# Designing a minibinder against Gp13

Target, Gp13: MSKINAKEVIATILSELLKDKTIAKFGTDYPTTWNQFPLVIYRTADKPLAVDSDKLELRTEWNITLEIYHQSTVTQIAQQIVDRLSAIGFLCALTDANTAGLKRVICTASGVVDNATKHVYHK

Starting binder: SRKIMAAYRRVMALLEESGDEKLKKQFLEGLREPIENGESDKSILIQINMGIMRAEEVIAAQQ

Predicted starting complex, target first:
Amino acid sequence: MSKINAKEVIATILSELLKDKTIAKFGTDYPTTWNQFPLVIYRTADKPLAVDSDKLELRTEWNITLEIYHQSTVTQIAQQIVDRLSAIGFLCALTDANTAGLKRVICTASGVVDNATKHVYHK
Amino acid sequence: SRKIMAAYRRVMALLEESGDEKLKKQFLEGLREPIENGESDKSILIQINMGIMRAEEVIAAQQ
């Protein structure tokens, strides 16, 4: 029984946005030079919620943080990310967090993955 | 410019306080290209201010 990897899910969503030129760059590390916008930086954290007697992880809590940077509006980019994550089952929140002369929105997403069914749900 | 020099002094002080030599190297490397290419003061300030943000985050995490 394999567990779903939300890091792969996020990378897939962001790759599609890169391909259609909605964003110029994404990654899990801050860039060395801040010259490609729109930019998305993301991090994930996972925590087992249920483990069977063989220590197989049955359900996993995932917490996702995305930082969306642009020199102009970030609103439509943020909404596209929220729409895709919400459609999968994650509960999302957006916070305006402009910094360093850039527009920035922070998106947090949380959900519990049932590793047998691959269903994502939130409380 | 006066703004750039003030921001640069601030980021270097924060990087020194953080003690994070890898972050300092990354910052200096990332700053080199915009300066050498003659990018605008605004672009250079964005680079420095992001360095400030990163150094402040590292310092906060050490506490």

All structures and binding outcomes here are computed by a model, and none is an experimental measurement.

## Round 1

What do p.Gln47Thr and p.Arg54Lys, both in the binder's third helix, do together?

Prediction: The variant is less likely to bind, by the model. In the starting template, Gln47 hydrogen-bonds to the backbone of target Thr32 and Trp34 and lies against target Thr33, while Arg54 rests on target Tyr30. Threonine may be too short for those bonds, but the variant has no reliable placement, and neither mutation can be singled out.

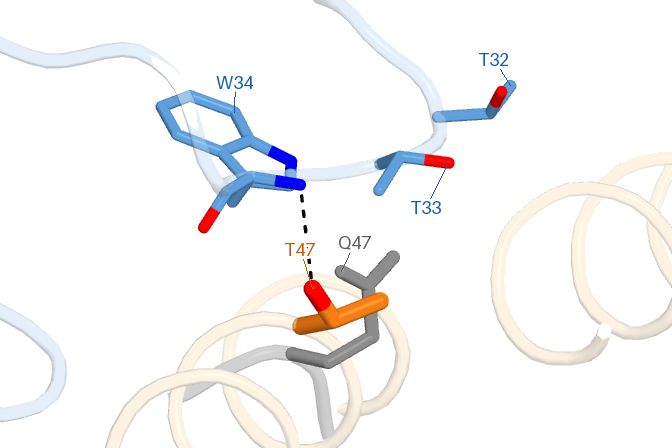
p.Gln47Thr beside target Thr32, Thr33 and Trp34, with the old side chain gray, the new one orange and target residues blue. In every panel, a dashed line is a polar contact in that particular model; some don't hold up in repeat predictions, and the text doesn't count them.

## Round 2

How does p.Gln47Ile fare on its own?

Prediction: Binding becomes far less likely, and the model cannot place the binder with confidence. Isoleucine has no amide to offer the target backbone, which suggests that glutamine's hydrogen bonds anchor the complex.

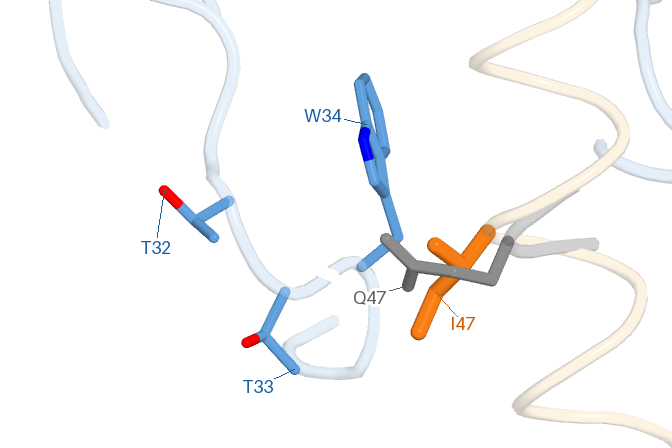
p.Gln47Ile near target Thr32, Thr33 and Trp34.

## Round 3

What follows from p.Ile46Val, in the third helix?

Prediction: The modelled chance of binding hardly moves. Valine is one carbon smaller but still meets target Leu102, apparently preserving the hydrophobic contact. The template keeps Ile46.

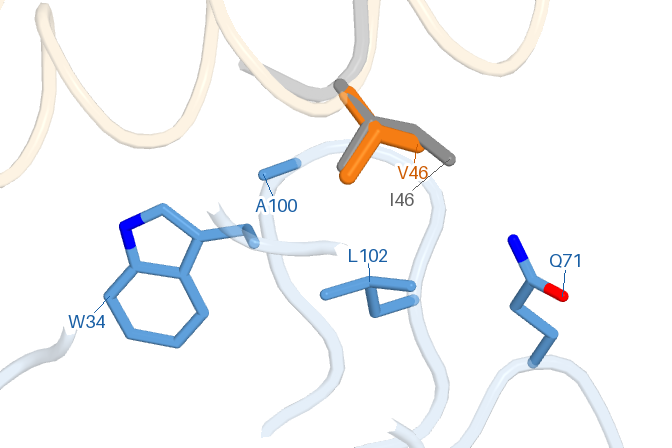
p.Ile46Val near target Trp34, Gln71, Ala100 and Leu102.

## Round 4

What happens when p.Gly30Ala, in the second helix, accompanies p.Ile46Phe?

Prediction: The model finds this pair far less likely to bind. The template's Gly30 makes a backbone hydrogen bond to target Thr33, and Ile46 touches target Leu102. Either larger side chain could crowd the interface, though the variant's position is too uncertain to show this.

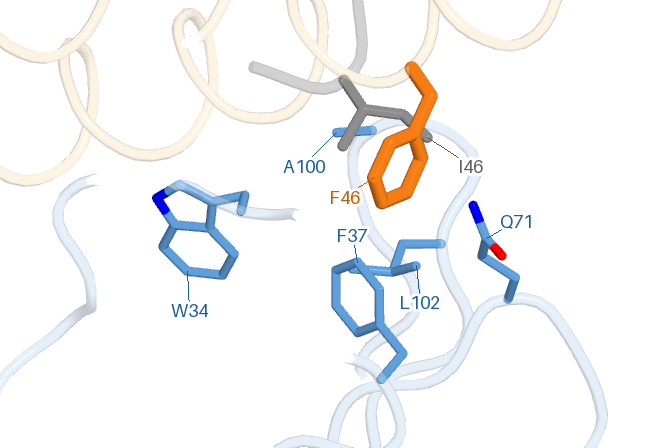
p.Ile46Phe near target Trp34, Phe37 and Leu102.

## Round 5

What is the effect of p.Glu33Asn, in the second helix?

Prediction: Binding is about as likely as before. Binder Glu33 only grazes target Thr33 and Asn35, and asparagine makes no lasting contact, so little seems to be at stake. Glu33 stays.

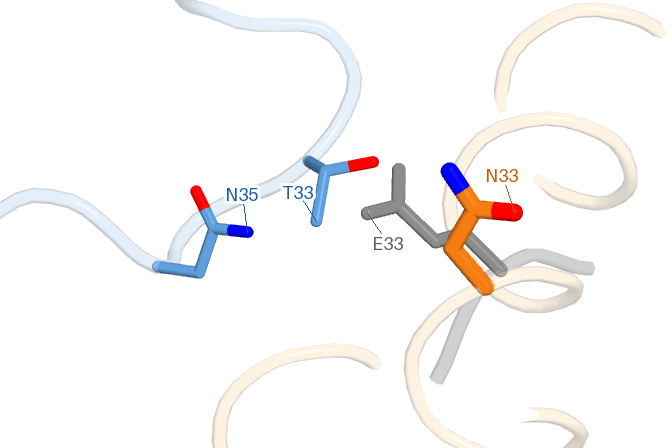
p.Glu33Asn near target Thr33 and Asn35.

## Round 6

How does the design respond to p.Pro34Met, in the second helix?

Prediction: It is more likely to bind, by the model, and becomes the template. Methionine lies against target Thr33, as proline does. Binder Glu39, in a loop, gains a hydrogen bond to target Asn35, while Gly30 loses its bond to target Thr33 and Gln47 its packing there. Replacing rigid proline may let the helix settle differently against the target loop.

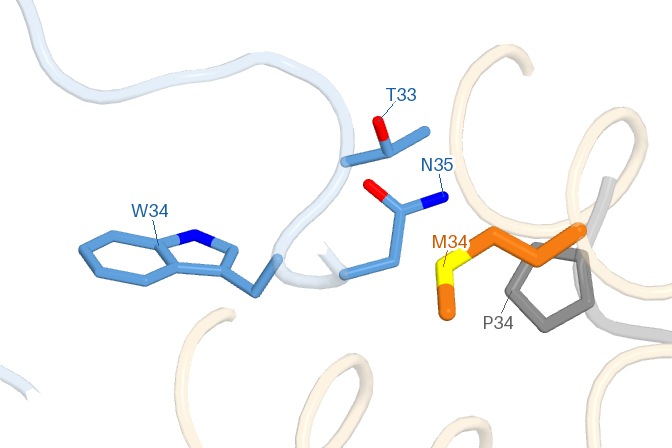
p.Pro34Met near target Thr33, Trp34 and Asn35.

## Round 7

What does p.Met50Val, in the third helix, change?

Prediction: The modelled likelihood of binding rises, and Val50 joins the template. Methionine reaches target Trp34, Tyr69 and Ala100, whereas valine touches only the tryptophan. However, binder Gln26, Glu33 and Met53 now meet target Thr32, Thr33 and Thr99, respectively. A compact hydrophobic side chain may let the surrounding surfaces fit more closely.

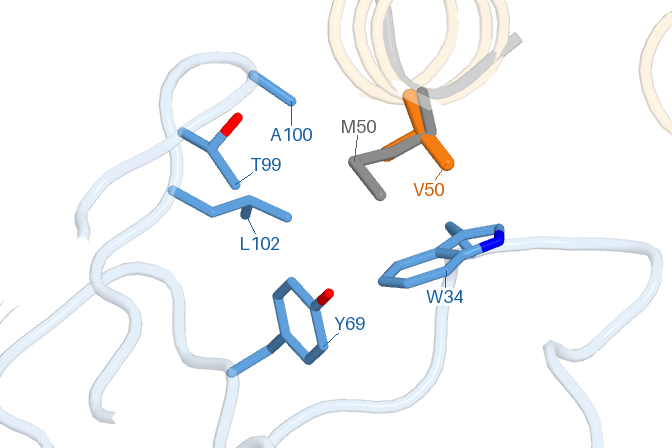
p.Met50Val near target Trp34, Tyr69 and Ala100.

## Round 8

What comes of p.Ile46Thr?

Prediction: The model rates binding about equally likely, so Ile46 remains. Threonine keeps the contact with target Leu102 and trades target Gln71 for Phe37. Like isoleucine and valine, it branches at the beta carbon, so shape may matter more here than hydrophobicity.

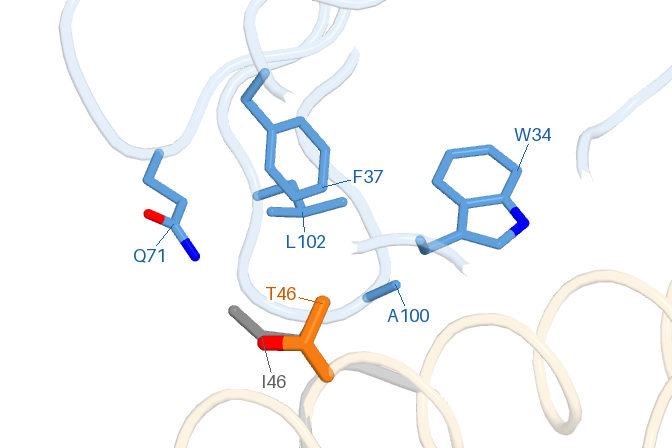
p.Ile46Thr near target Phe37, Gln71 and Leu102.

## Round 9

How do p.Arg54Ile and p.Glu56Gln, in the third helix, perform together?

Prediction: The chance of binding is essentially unchanged, and neither is kept. Isoleucine takes over arginine's contact with target Tyr30, suggesting that the ring needs no positive charge beside it. Neither residue at binder position 56 steadily touches the target, and binder Gln26 leaves target Thr32.

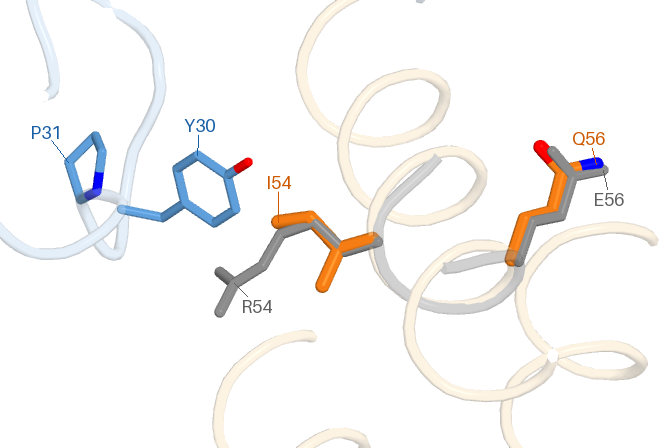
p.Arg54Ile and p.Glu56Gln, with target Tyr30 and Pro31.

## Round 10

What does p.Asn49Leu, in the third helix, do?

Prediction: Binding is neither more nor less likely, by the model, and the template stands. Leucine rests on target Ala100 just as asparagine does, with no evident benefit from its nonpolar surface. Binder Gln26 again loses contact with target Thr32.

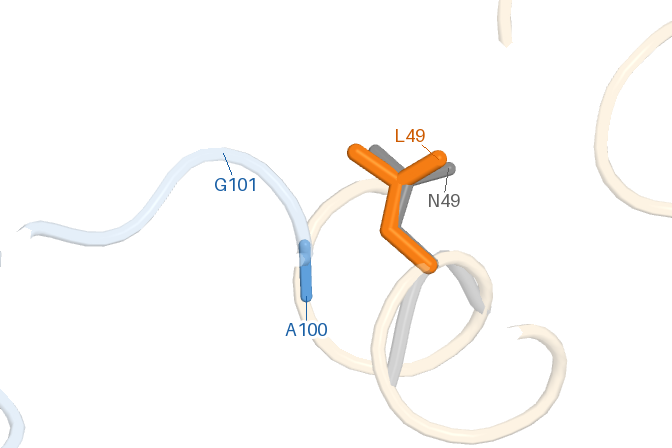
p.Asn49Leu near target Ala100 and Gly101.

## Round 11

What results from p.Val11Ala, in the first helix?

Prediction: The modelled odds of binding stay level, and Val11 is retained. Neither side chain holds a contact with the target. Elsewhere, binder Met34 picks up target Asn35 and binder Gln26 releases target Thr32, with little apparent consequence.

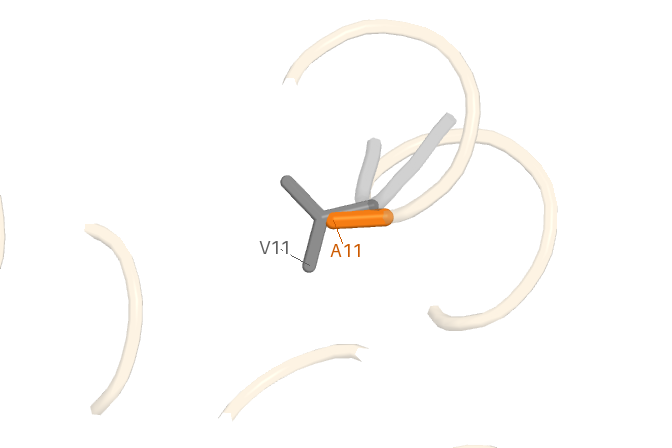
p.Val11Ala, with no target residue close enough to draw.

## Round 12

How does p.Met53Asp, in the third helix, turn out?

Prediction: This variant is far less likely to bind, by the model. Methionine packs against target Thr99, whereas aspartate hydrogen-bonds to it and to the backbone of target Ala100. Binder Gln26 also leaves target Thr32. The new bonds probably cannot repay the loss of nonpolar packing and the cost of stripping water from a charged group.

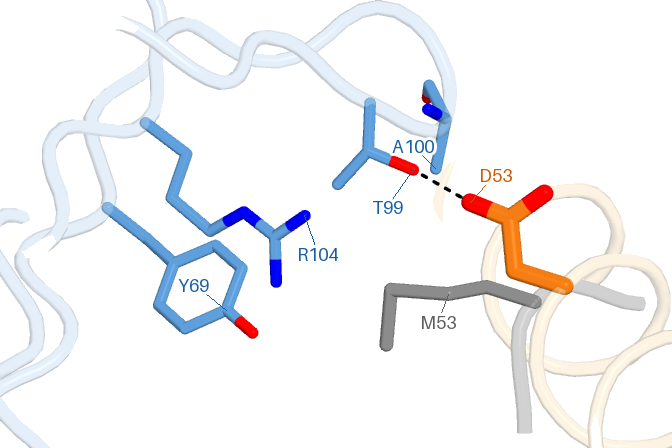
p.Met53Asp near target Tyr69, Thr99, Ala100 and Arg104.

## Round 13

What happens when p.Asn49Leu and p.Arg54Ile are combined?

Prediction: Together they make binding more likely in the model, and both enter the template. Positions 49 and 54 still touch target Ala100 and Tyr30, respectively. Binder Met34 gains target Asn35, Met53 gains target Tyr69, and Glu57 hydrogen-bonds to target Tyr30, while Gln26 loses target Thr32. Neither mutation helps in its earlier round, so the two hydrophobic side chains may cooperate in seating the helix.

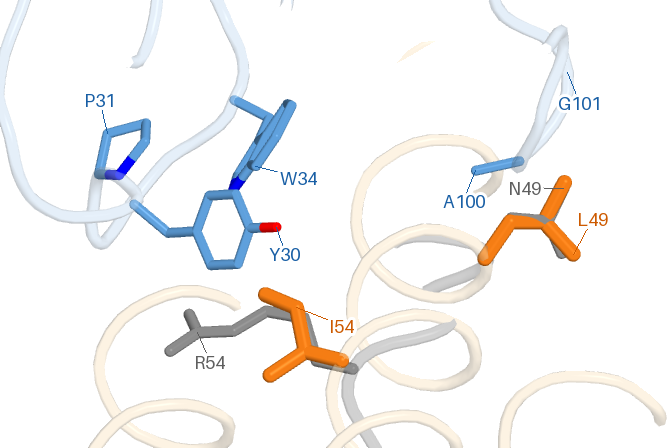
p.Arg54Ile and p.Asn49Leu near target Tyr30, Trp34 and Ala100.

## Round 14

What does p.Gln47Ile do in the current template?

Prediction: As in round 2, binding is far less likely, and no dependable placement emerges. Isoleucine cannot reproduce glutamine's hydrogen bonds to the backbone of target Thr32 and Trp34, and the added hydrophobic contacts elsewhere apparently cannot compensate.

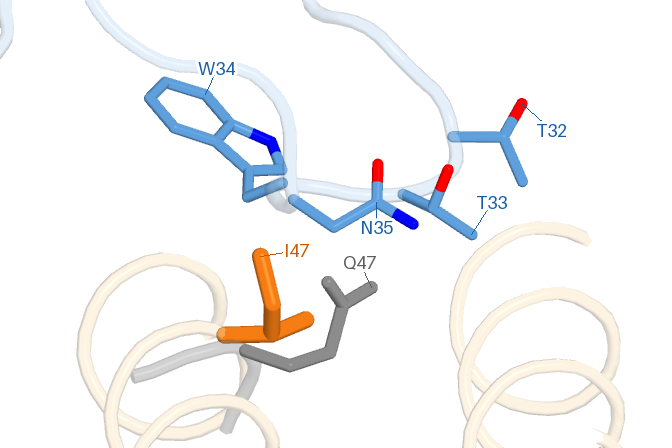
p.Gln47Ile, laid onto the template's pose, near target Thr32, Thr33 and Trp34.

## Round 15

How does the pairing of p.Met34Ala and p.Val50Phe fare?

Prediction: The modelled likelihood of binding drops sharply, and the binder's position becomes uncertain. Alanine may be too short to replace methionine against target Thr33 and Asn35, and phenylalanine too bulky for valine's place against target Trp34. Either or both could be responsible.

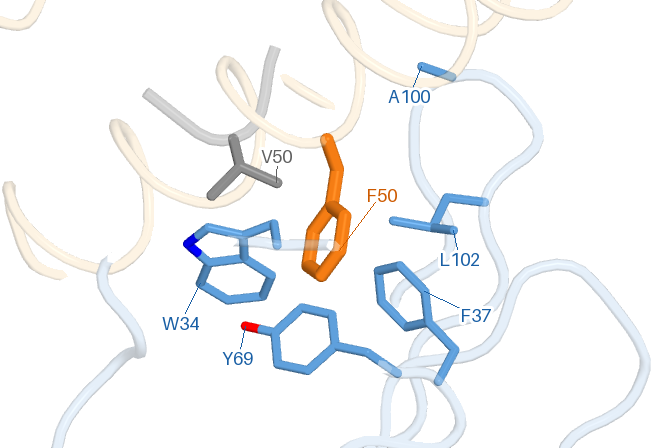
p.Val50Phe near target Trp34, Phe37 and Tyr69.

## Round 16

What is the outcome of p.Gly30Arg with p.Glu39Arg?

Prediction: By the model, the pair is much less likely to bind, with no trustworthy pose. The template's Gly30 just brushes target Thr32 and Thr33, and Glu39 hydrogen-bonds to target Asn35. Arginine could crowd the first site or disrupt the bond at the second, but this round cannot separate the two.

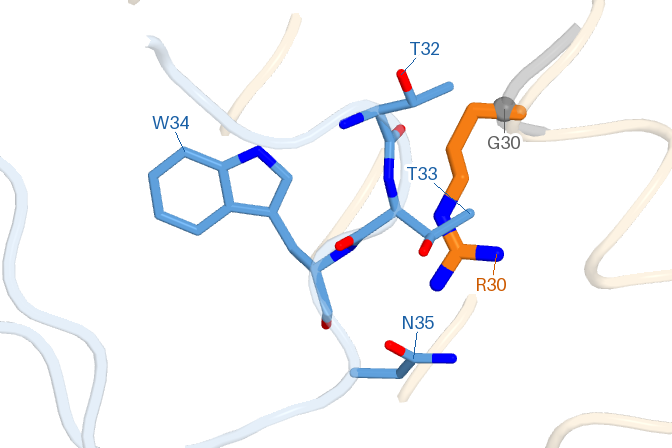
p.Gly30Arg, laid onto the template's pose, near target Thr32 and Thr33.

## Round 17

What do p.Ile46Leu and p.Ile54Leu do together?

Prediction: Binding becomes far less likely in the model. Leu46 keeps target Gln71 and Leu102 and adds Phe37, while Leu54 still meets target Tyr30. Yet binder Met34 loses target Asn35, Met53 loses target Tyr69, and Glu57 loses its bond to target Tyr30. Leucine's different branching, at one site or both, may shift the binder enough to undo these contacts.

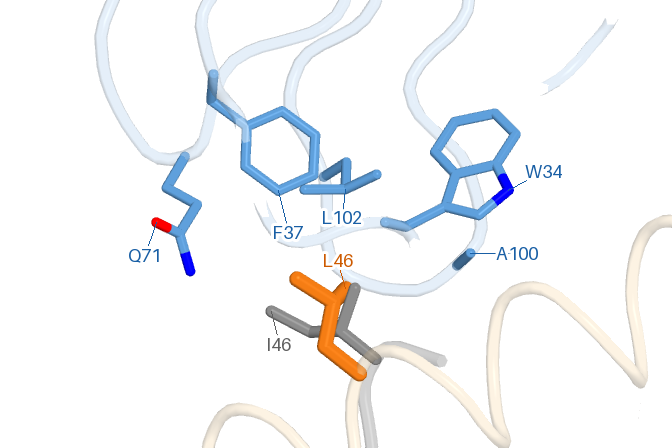
p.Ile46Leu near target Phe37, Gln71 and Leu102.

## The final design

The best design is the round 13 template, carrying p.Pro34Met, p.Asn49Leu, p.Met50Val and p.Arg54Ile. By the model, it is far more likely to bind than the starting binder, and its interface is confidently predicted.

Final sequence: SRKIMAAYRRVMALLEESGDEKLKKQFLEGLREMIENGESDKSILIQILVGIMIAEEVIAAQQ

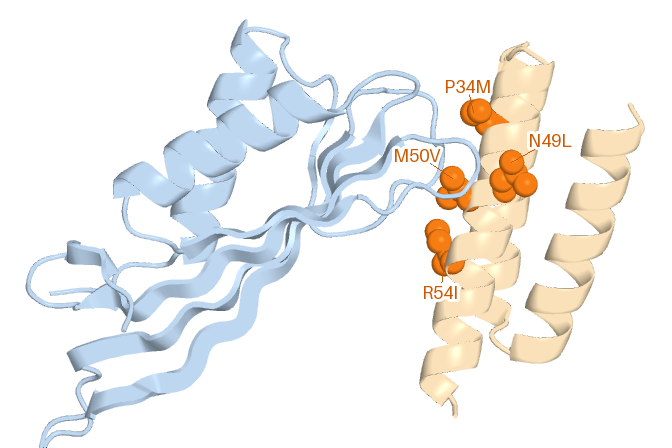
The final complex, with the target pale blue, the binder pale orange and side chains that differ from the start as orange spheres.

## What Gp13 wants from a binder

The predictions favor a third helix that combines a polar anchor with fitted hydrophobic side chains. The anchor is Gln47, bonded to the backbone of target Thr32 and Trp34. Around it, they favor compact Val50 against target Trp34, Met53 against target Trp34, Tyr69 and Thr99, and Leu49 together with Ile54 against target Ala100 and Tyr30. Position 46, beside target Leu102, tolerates the beta-branched isoleucine, valine and threonine. Met34 is preferred to proline beside target Thr33, and binder Glu39 and Glu57 add hydrogen bonds to target Asn35 and Tyr30.

The predictions argue most clearly against isoleucine at binder position 47 and aspartate at 53. Enlarging Gly30, placing phenylalanine at 46 or 50, shortening Met34, reversing the charge of Glu39 and using leucine at 46 and 54 also look risky, although each is tested only within a pair of mutations.